# A helical minibinder against ArgJ

The target comes from the arginine biosynthesis bifunctional protein ArgJ of Alphaproteobacteria.

Target sequence: MLNLAKQIVCDGEGAQKLIQVNVTGANSKKSAHKIGLAIANSPLVKTAIAGGDANWGRVVMAVGKSGEKANPDKISVCFGKTTIAEKGAVVEGYDEAPVTEHLQGREIHITVDVGLGNGKSTVWTCDLTHGYIEINADYRS

Starting binder, 84 residues: SFFRILIDELKTVRKVREKVINRLKSERIRRIVRESTEPLFKRLDSIYNQFLKLGSYDAALMDRFEEALFKILLIHAAGEAAEQ

Modelled complex:
């Protein structure tokens, strides 16, 4: 079931990468799901991922767009296995190499801890098309 | 803090616009990118000031902030594509 759902998501729109959004620490499962959808549907998050950019700020902005209760000073964001931000600030000196390697892969994991409760949810989406992404990624160099 | 995230993203995208403009060869395209994005940056500044007054998350303001930001990124991409 899960592998089929991943295939369906990635086969649409010429997507290059599968994006898994894991939300934890929300007030409820329903809240976690709404937050997960807001992150998954953010074109700013999608373009960052497609360009290999670990833009945790855009992830936090998407949480704010969800309309769900959240305190940005309690949010942590991980890309792959690496925590990039916690308590509303970048983790000083985080190791960029494993994050860069993870973002070059075809399956990207974003984990967001809202820091409020025990609600959890997981959502899948895909990035934008490769051609558009290369143009936008150049601004980071 | 949340305001730091917003202002840092604004600073980053302004730097990106200058890098994009510096890579463009046509003065006409440079002017179009600058003139098309400037009202969007003014809109982002206005929304940021509304966030400062509100002091908290707001989904509608955040949606408008993201929309304006994404439009700037699309204009940058269109400007560079026009020179290829």
């Amino acid at each position: 079931m899960l592998n089929l759902a991943k295939q369906i998501v990635c086969d649409g729109e010429g997507a290059q990468k599968l994006i898994q959004v894991n939300v934890t620490g929300a007030n409820s499962k329903k809240s976690a799901h709404k937050i997960g959808l807001a992150i998954a549907n953010s074109p700013l998050v999608k373009t960052a991922i497609a360009g290999g950019d670990a833009n945790w700020g855009r992830v936090v902005m998407a949480v704010g767009k969800s309309g769900e209760k959240a305190n940005p000073d309690k949010i942590s964001v991980c890309f792959g296995k690496t925590t990039i931000a916690e308590k509303g600030a970048v983790v000083e000196g985080y190791d960029e190499a494993p994050v860069t390697e993870h973002l070059q892969g075809r399956e990207i994991h974003i984990t967001v801890d809202v820091g409020l409760g025990n609600g959890k949810s997981t959502v899948w989406t895909c990035d934008l098309t490769h051609g558009y992404i290369e143009i936008n990624a150049d601004y980071r160099s | 803090s949340f305001f730091r995230i917003l202002i840092d993203e604004l600073k980053t995208v302004r730097k990106v616009r200058e890098k994009v403009i510096n890579r463009l060869k046509s003065e006409r395209i440079r002017r179009i990118v600058r003139e098309s994005t400037e009202p969007l940056f003014k809109r982002l500044d206005s929304i940021y000031n509304q966030f400062l007054k509100l002091g908290s998350y707001d989904a509608a303001l955040m949606d408008r902030f993201e929309e304006a930001l994404f439009k700037i990124l699309l204009i940058h991409a269109a400007g560079e594509a026009a020179e290829q």

The site on the target is largely helical. Met61 lies at its centre, between the positive charges of Arg58 and Lys65, while Gly57 and Gly64 leave room for side chains to approach the backbone. Pro43 and Leu44 form one nonpolar flank, and a loop carrying Ala70 and Pro72 forms another. The binder meets this surface with helices 1 and 3 and the loop before helix 3.

All structures and effects on binding are computational predictions, not measurements. Each step mutates the reference, meaning the best design so far.

## Helix 3 and its preceding loop

Step 1 combines R34K and F70R. Relative to the reference, this variant probably binds far worse. The binder's Arg34, on helix 2, has no lasting contact, whereas its Phe70 rests against the target's Pro43, Leu44, Leu128 and Tyr132. The variant cannot be placed reliably. A charge on that nonpolar patch is a plausible cause, though the mutations are not tested apart.

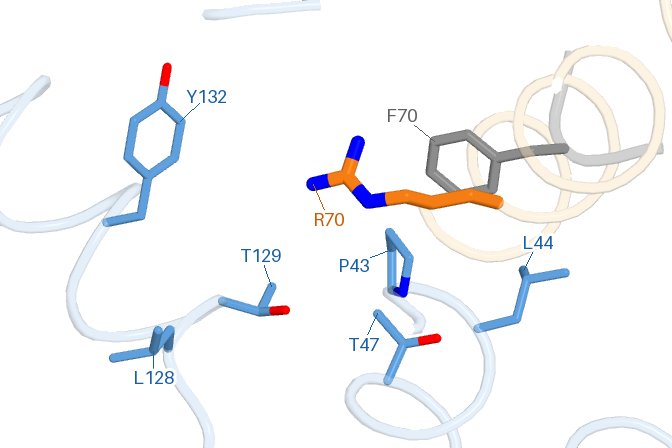
F70R, with the old side chain gray, the new one orange, and target residues including Pro43, Leu44 and Tyr132 blue. Throughout, dashed lines are the polar contacts of just the one model drawn; the text follows the consensus of the predictions, so the two can differ.

Step 2, M62T/E66Y, likely gives a much looser binder. In the reference, Met62 covers the target's Met61, Gly64 and Lys65, and Glu66 touches target Leu44 and forms a salt bridge to Lys65. No dependable arrangement emerges afterwards. Threonine has less reach than methionine and tyrosine lacks the charge, so either could be responsible.

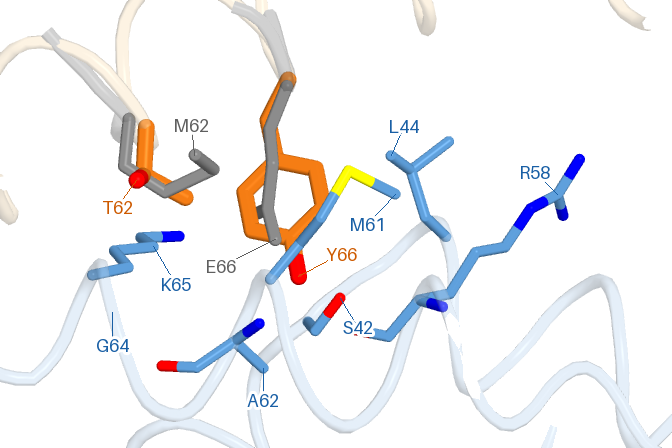
M62T/E66Y laid onto the earlier pose, beside target Leu44, Met61, Gly64 and Lys65.

Step 3 introduces Y57F/L74R, which ranks above the reference for predicted binding. The binder's loop residue Tyr57 hydrogen-bonds to the backbone of target Val60 and lies against Gly64, Ala70 and Pro72. Phenylalanine gives up the bond, keeps the packing and adds target Ile75, suggesting that this niche suits a wholly nonpolar ring. Binder position 74 makes no persistent contact before or after, but its contribution cannot be excluded. Both mutations are carried forward.

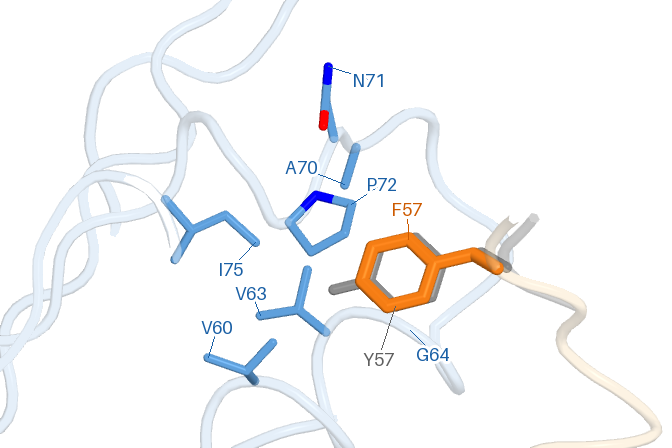
Y57F among target Val60, Gly64, Ala70, Pro72 and Ile75.

Step 4, A59V, is a probable impairment. Ala59, early in binder helix 3, only grazes the target's Gly64, Lys65 and Gly67. Valine presses against Gly67, and farther along the helix Leu69 loses a contact with target Met61. Extra bulk here may disturb how the helix sits.

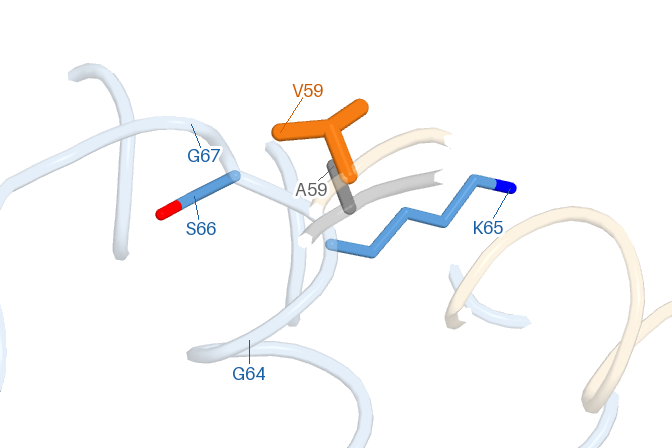
A59V near target Gly64, Lys65 and Gly67.

In step 5, F2M/E66H makes for a worse predicted binder. At binder position 2, methionine meets target Pro72 as phenylalanine does. His66 touches the target's Leu44, Met61 and Lys65, but the salt bridge is gone and the binder shifts. Packing by a mostly neutral histidine may be a poor substitute for the charge pair, although F2M could share the blame.

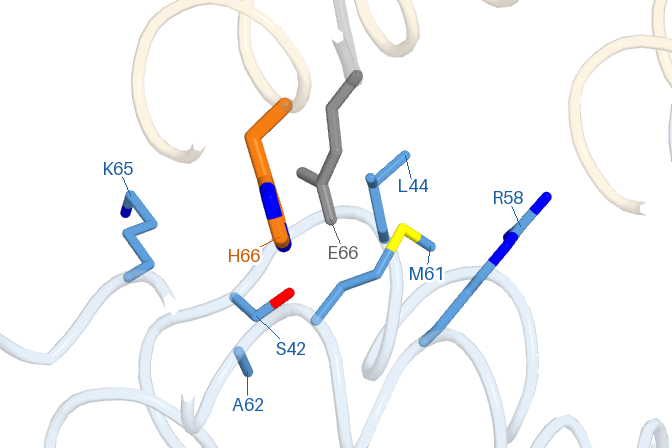
E66H beside target Leu44, Met61 and Lys65.

## Nonpolar contacts around the target's Pro72, Met61 and Leu44

Step 6 pairs F2L with F65N, and the variant probably binds far worse than the reference. Beforehand, the binder's Phe2 lies on target Pro72 and its Phe65 on target Met61. Afterwards, the binding geometry is too uncertain to read. A small polar asparagine would cover methionine poorly, but this step alone cannot assign the loss.

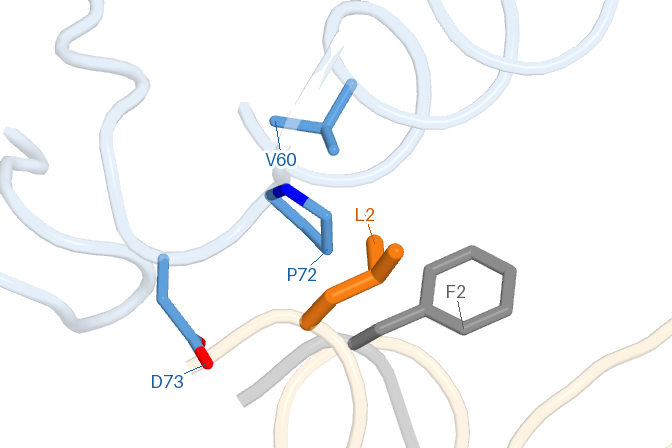
F2L laid onto the earlier pose, near target Val60, Pro72 and Asp73.

Step 7, F57L/A59Y, likely loosens binding. Binder Leu57 retains target Gly64 but loses Ala70, Pro72 and Ile75, while the bulky Tyr59 leans on target Lys65. The binder moves: its Phe2 gains the target's Val60, Gly64 and Ala70, while its Met62 and Leu69 leave Gly64 and Met61, respectively. An underfilled niche and crowding at position 59 are both reasonable explanations.

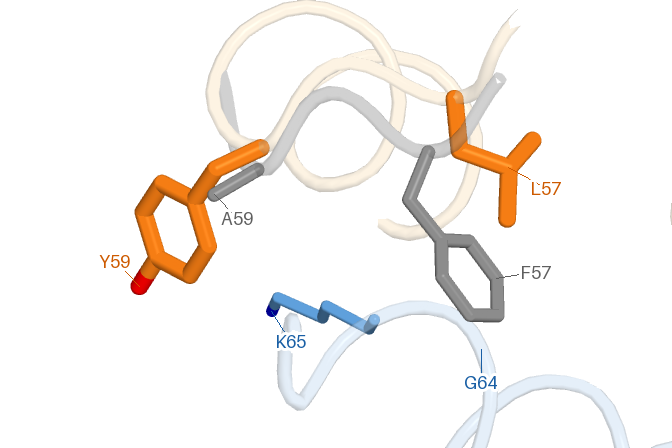
F57L/A59Y by target Gly64 and Lys65, with the old binder laid onto the new pose.

Step 8 tests F2R/L73Y, which ranks far below the reference for computed binding. Binder Phe2 originally contacts target Pro72, and binder Leu73 just brushes the target's Leu44, Thr47 and Arg58. The variant finds no convincing placement, so contacts cannot show whether the new charge or the larger ring is at fault.

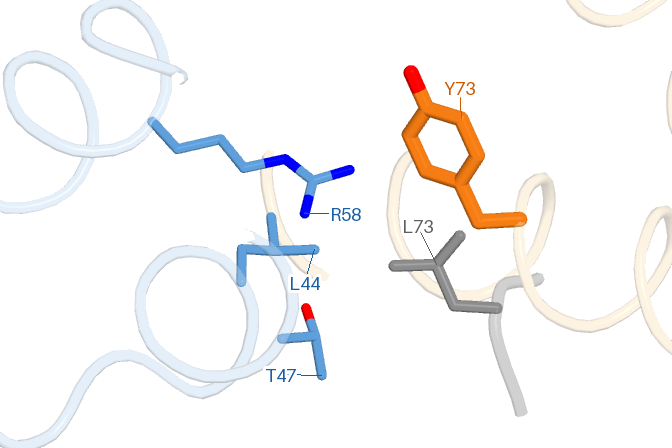
L73Y near target Leu44, Thr47 and Arg58.

Step 9, L69I, is a probable improvement. Binder Leu69 touches both Leu44 and Met61 of the target, whereas isoleucine keeps only Leu44. The pose adjusts, and the binder's Ile5 now reaches Met61. Isoleucine has the same size as leucine but branches closer to the backbone, which may let the helices settle more favorably. This variant becomes the reference.

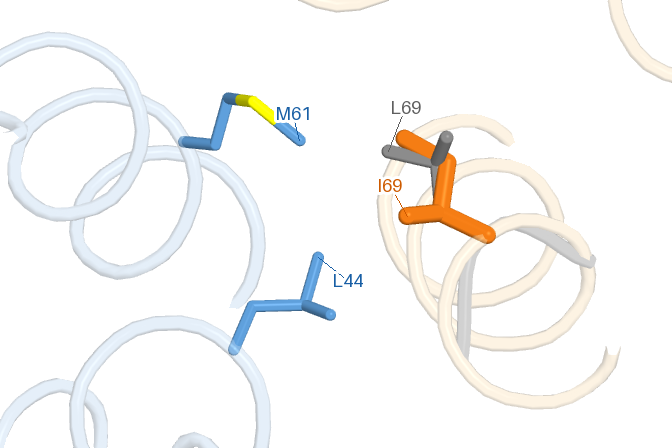
L69I with target Leu44 and Met61, the old binder laid onto the new pose.

## The target's Arg58 and the periphery

In step 10, E9D is expected to make a far worse binder. Like Glu9 on binder helix 1, aspartate contacts the target's Arg58 and Met61 and forms a salt bridge with Arg58. Binder Glu66 even gains a hydrogen bond to target Ser42. The contacts do not explain the drop, though the shorter side chain may reach its partners with poorer geometry.

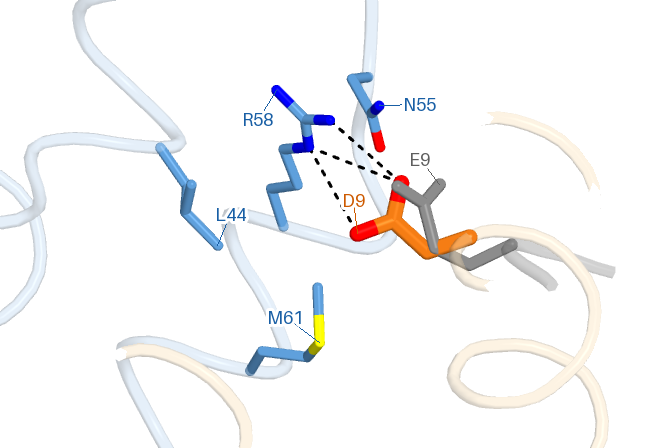
E9D beside target Asn55, Arg58 and Met61.

Step 11 makes F70V, which probably binds about as well as the reference. Valine preserves the ring's contacts with target Pro43 and Leu44, and binder Glu66 again picks up target Ser42. A modest nonpolar side chain appears sufficient on this flank. The reference keeps Phe70.

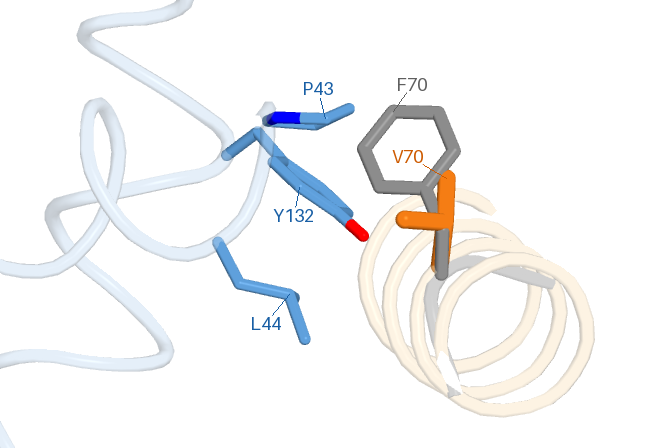
F70V by target Pro43, Leu44 and Tyr132, with the old binder laid onto the new pose.

Step 12, S36I/A82S, likely yields a looser binder. Neither position, on binder helices 2 and 3 respectively, engages the target steadily before or after, so the contacts offer no explanation.

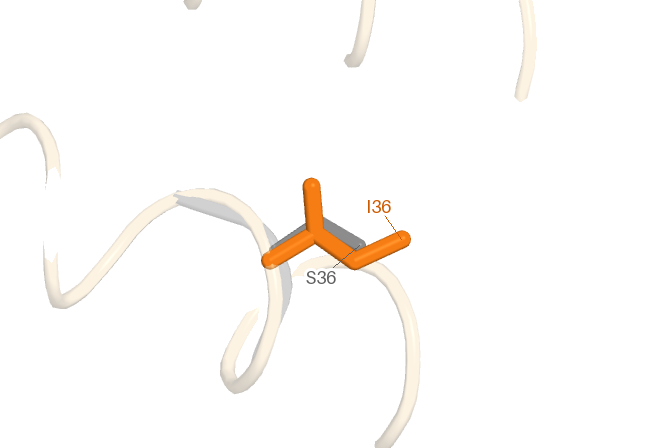
S36I, with the old binder laid onto the new pose and no target residue near enough to draw.

## Helix 1 and the rim at the target's Lys65

Step 13 brings F2Y/E9S, ranked far lower than the reference for predicted binding. Tyrosine adds a hydroxyl to the ring facing target Pro72, and serine replaces the glutamate that spans target Arg58 and Met61. No trustworthy pose results. Serine's short reach would fit the aspartate result, but the tyrosine may also matter.

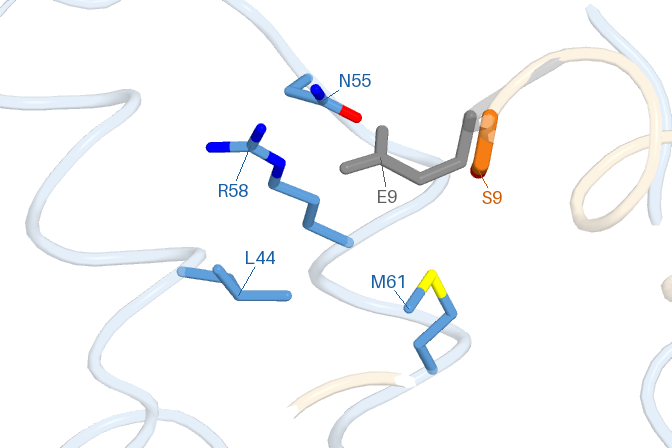
E9S laid onto the earlier pose, near target Asn55, Arg58 and Met61.

Step 14, F2L/E9Q, is a probable gain in binding. Binder Leu2 keeps the contact with target Pro72. Gln9 stays against target Met61 and trades the Arg58 salt bridge for a hydrogen bond to target Asn55. As the binder shifts, its Glu66 bonds to target Ser42 and its Ile5 leaves Met61. Neither mutation can take sole credit, but length seems to matter more than charge at position 9. The tolerance of Leu2 also points to F65N as the likelier problem in step 6. Both F2L and E9Q join the reference.

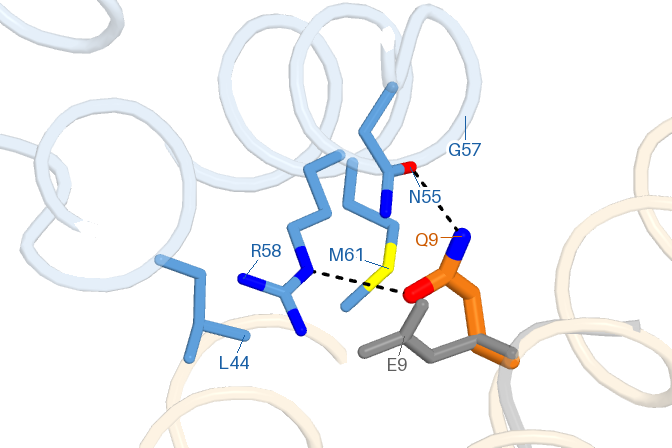
E9Q beside target Asn55, Gly57, Arg58 and Met61.

In step 15, D63E/E80Q leaves predicted binding essentially unchanged. Either acid at binder position 63 lies against target Lys65, and position 80 has no regular partner in either form. The flexible lysine may accommodate both lengths. Neither mutation is kept.

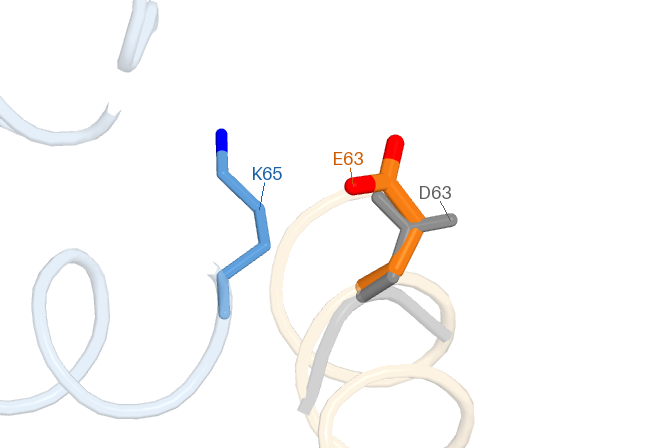
D63E next to target Lys65.

Step 16 combines I5M and A59L, and probably binds far worse than the reference. Binder Ile5 fits against the target's Trp56, Gly57 and Val60, while binder Ala59 skims Gly64, Lys65 and Gly67. The variant has no well-defined placement. Both replacements reach farther where the target backbone is close, so crowding is plausible at either position.

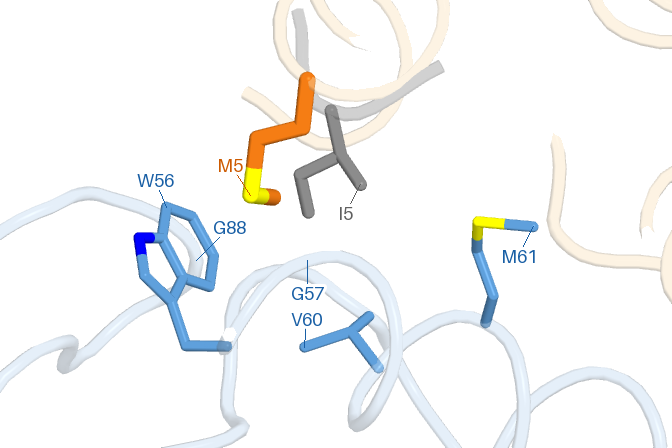
I5M laid onto the earlier pose, by target Trp56, Gly57 and Val60.

## The whole interface

The best design is that of step 14, carrying F2L/E9Q/Y57F/L69I/L74R. It ranks far above the start for predicted binding, and its interface is modelled with confidence.

Final sequence: SLFRILIDQLKTVRKVREKVINRLKSERIRRIVRESTEPLFKRLDSIYNQFLKLGSFDAALMDRFEEAIFKILRIHAAGEAAEQ

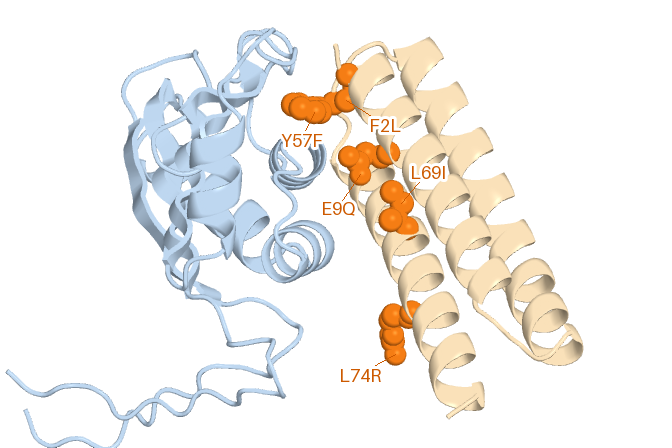
The final complex, with the target pale blue, the binder pale orange and side chains changed from the start as orange spheres.

The predictions favor a nonpolar core, with the binder's Leu6, Met62 and Phe65 around target Met61 and its Ile5 over target Trp56, Gly57 and Val60. Near target Pro72, they favor phenylalanine at binder position 57 and accept leucine at 2. On the target's Leu44 flank, they prefer isoleucine to leucine at binder position 69 and accept phenylalanine or valine at 70.

Polar contacts border this core. The binder's Ser1 pairs backbone to backbone with target Gly88, its Gln9 reaches target Asn55, and its Glu66 engages target Ser42 and Lys65. Either acid serves at position 63.

The predictions argue most directly against shortening binder position 9 or enlarging Ala59. On the weaker evidence of paired mutations, they also discourage losing the acid at 66, shrinking the ring at 57, or placing polar or charged side chains at 62, 65 and 70.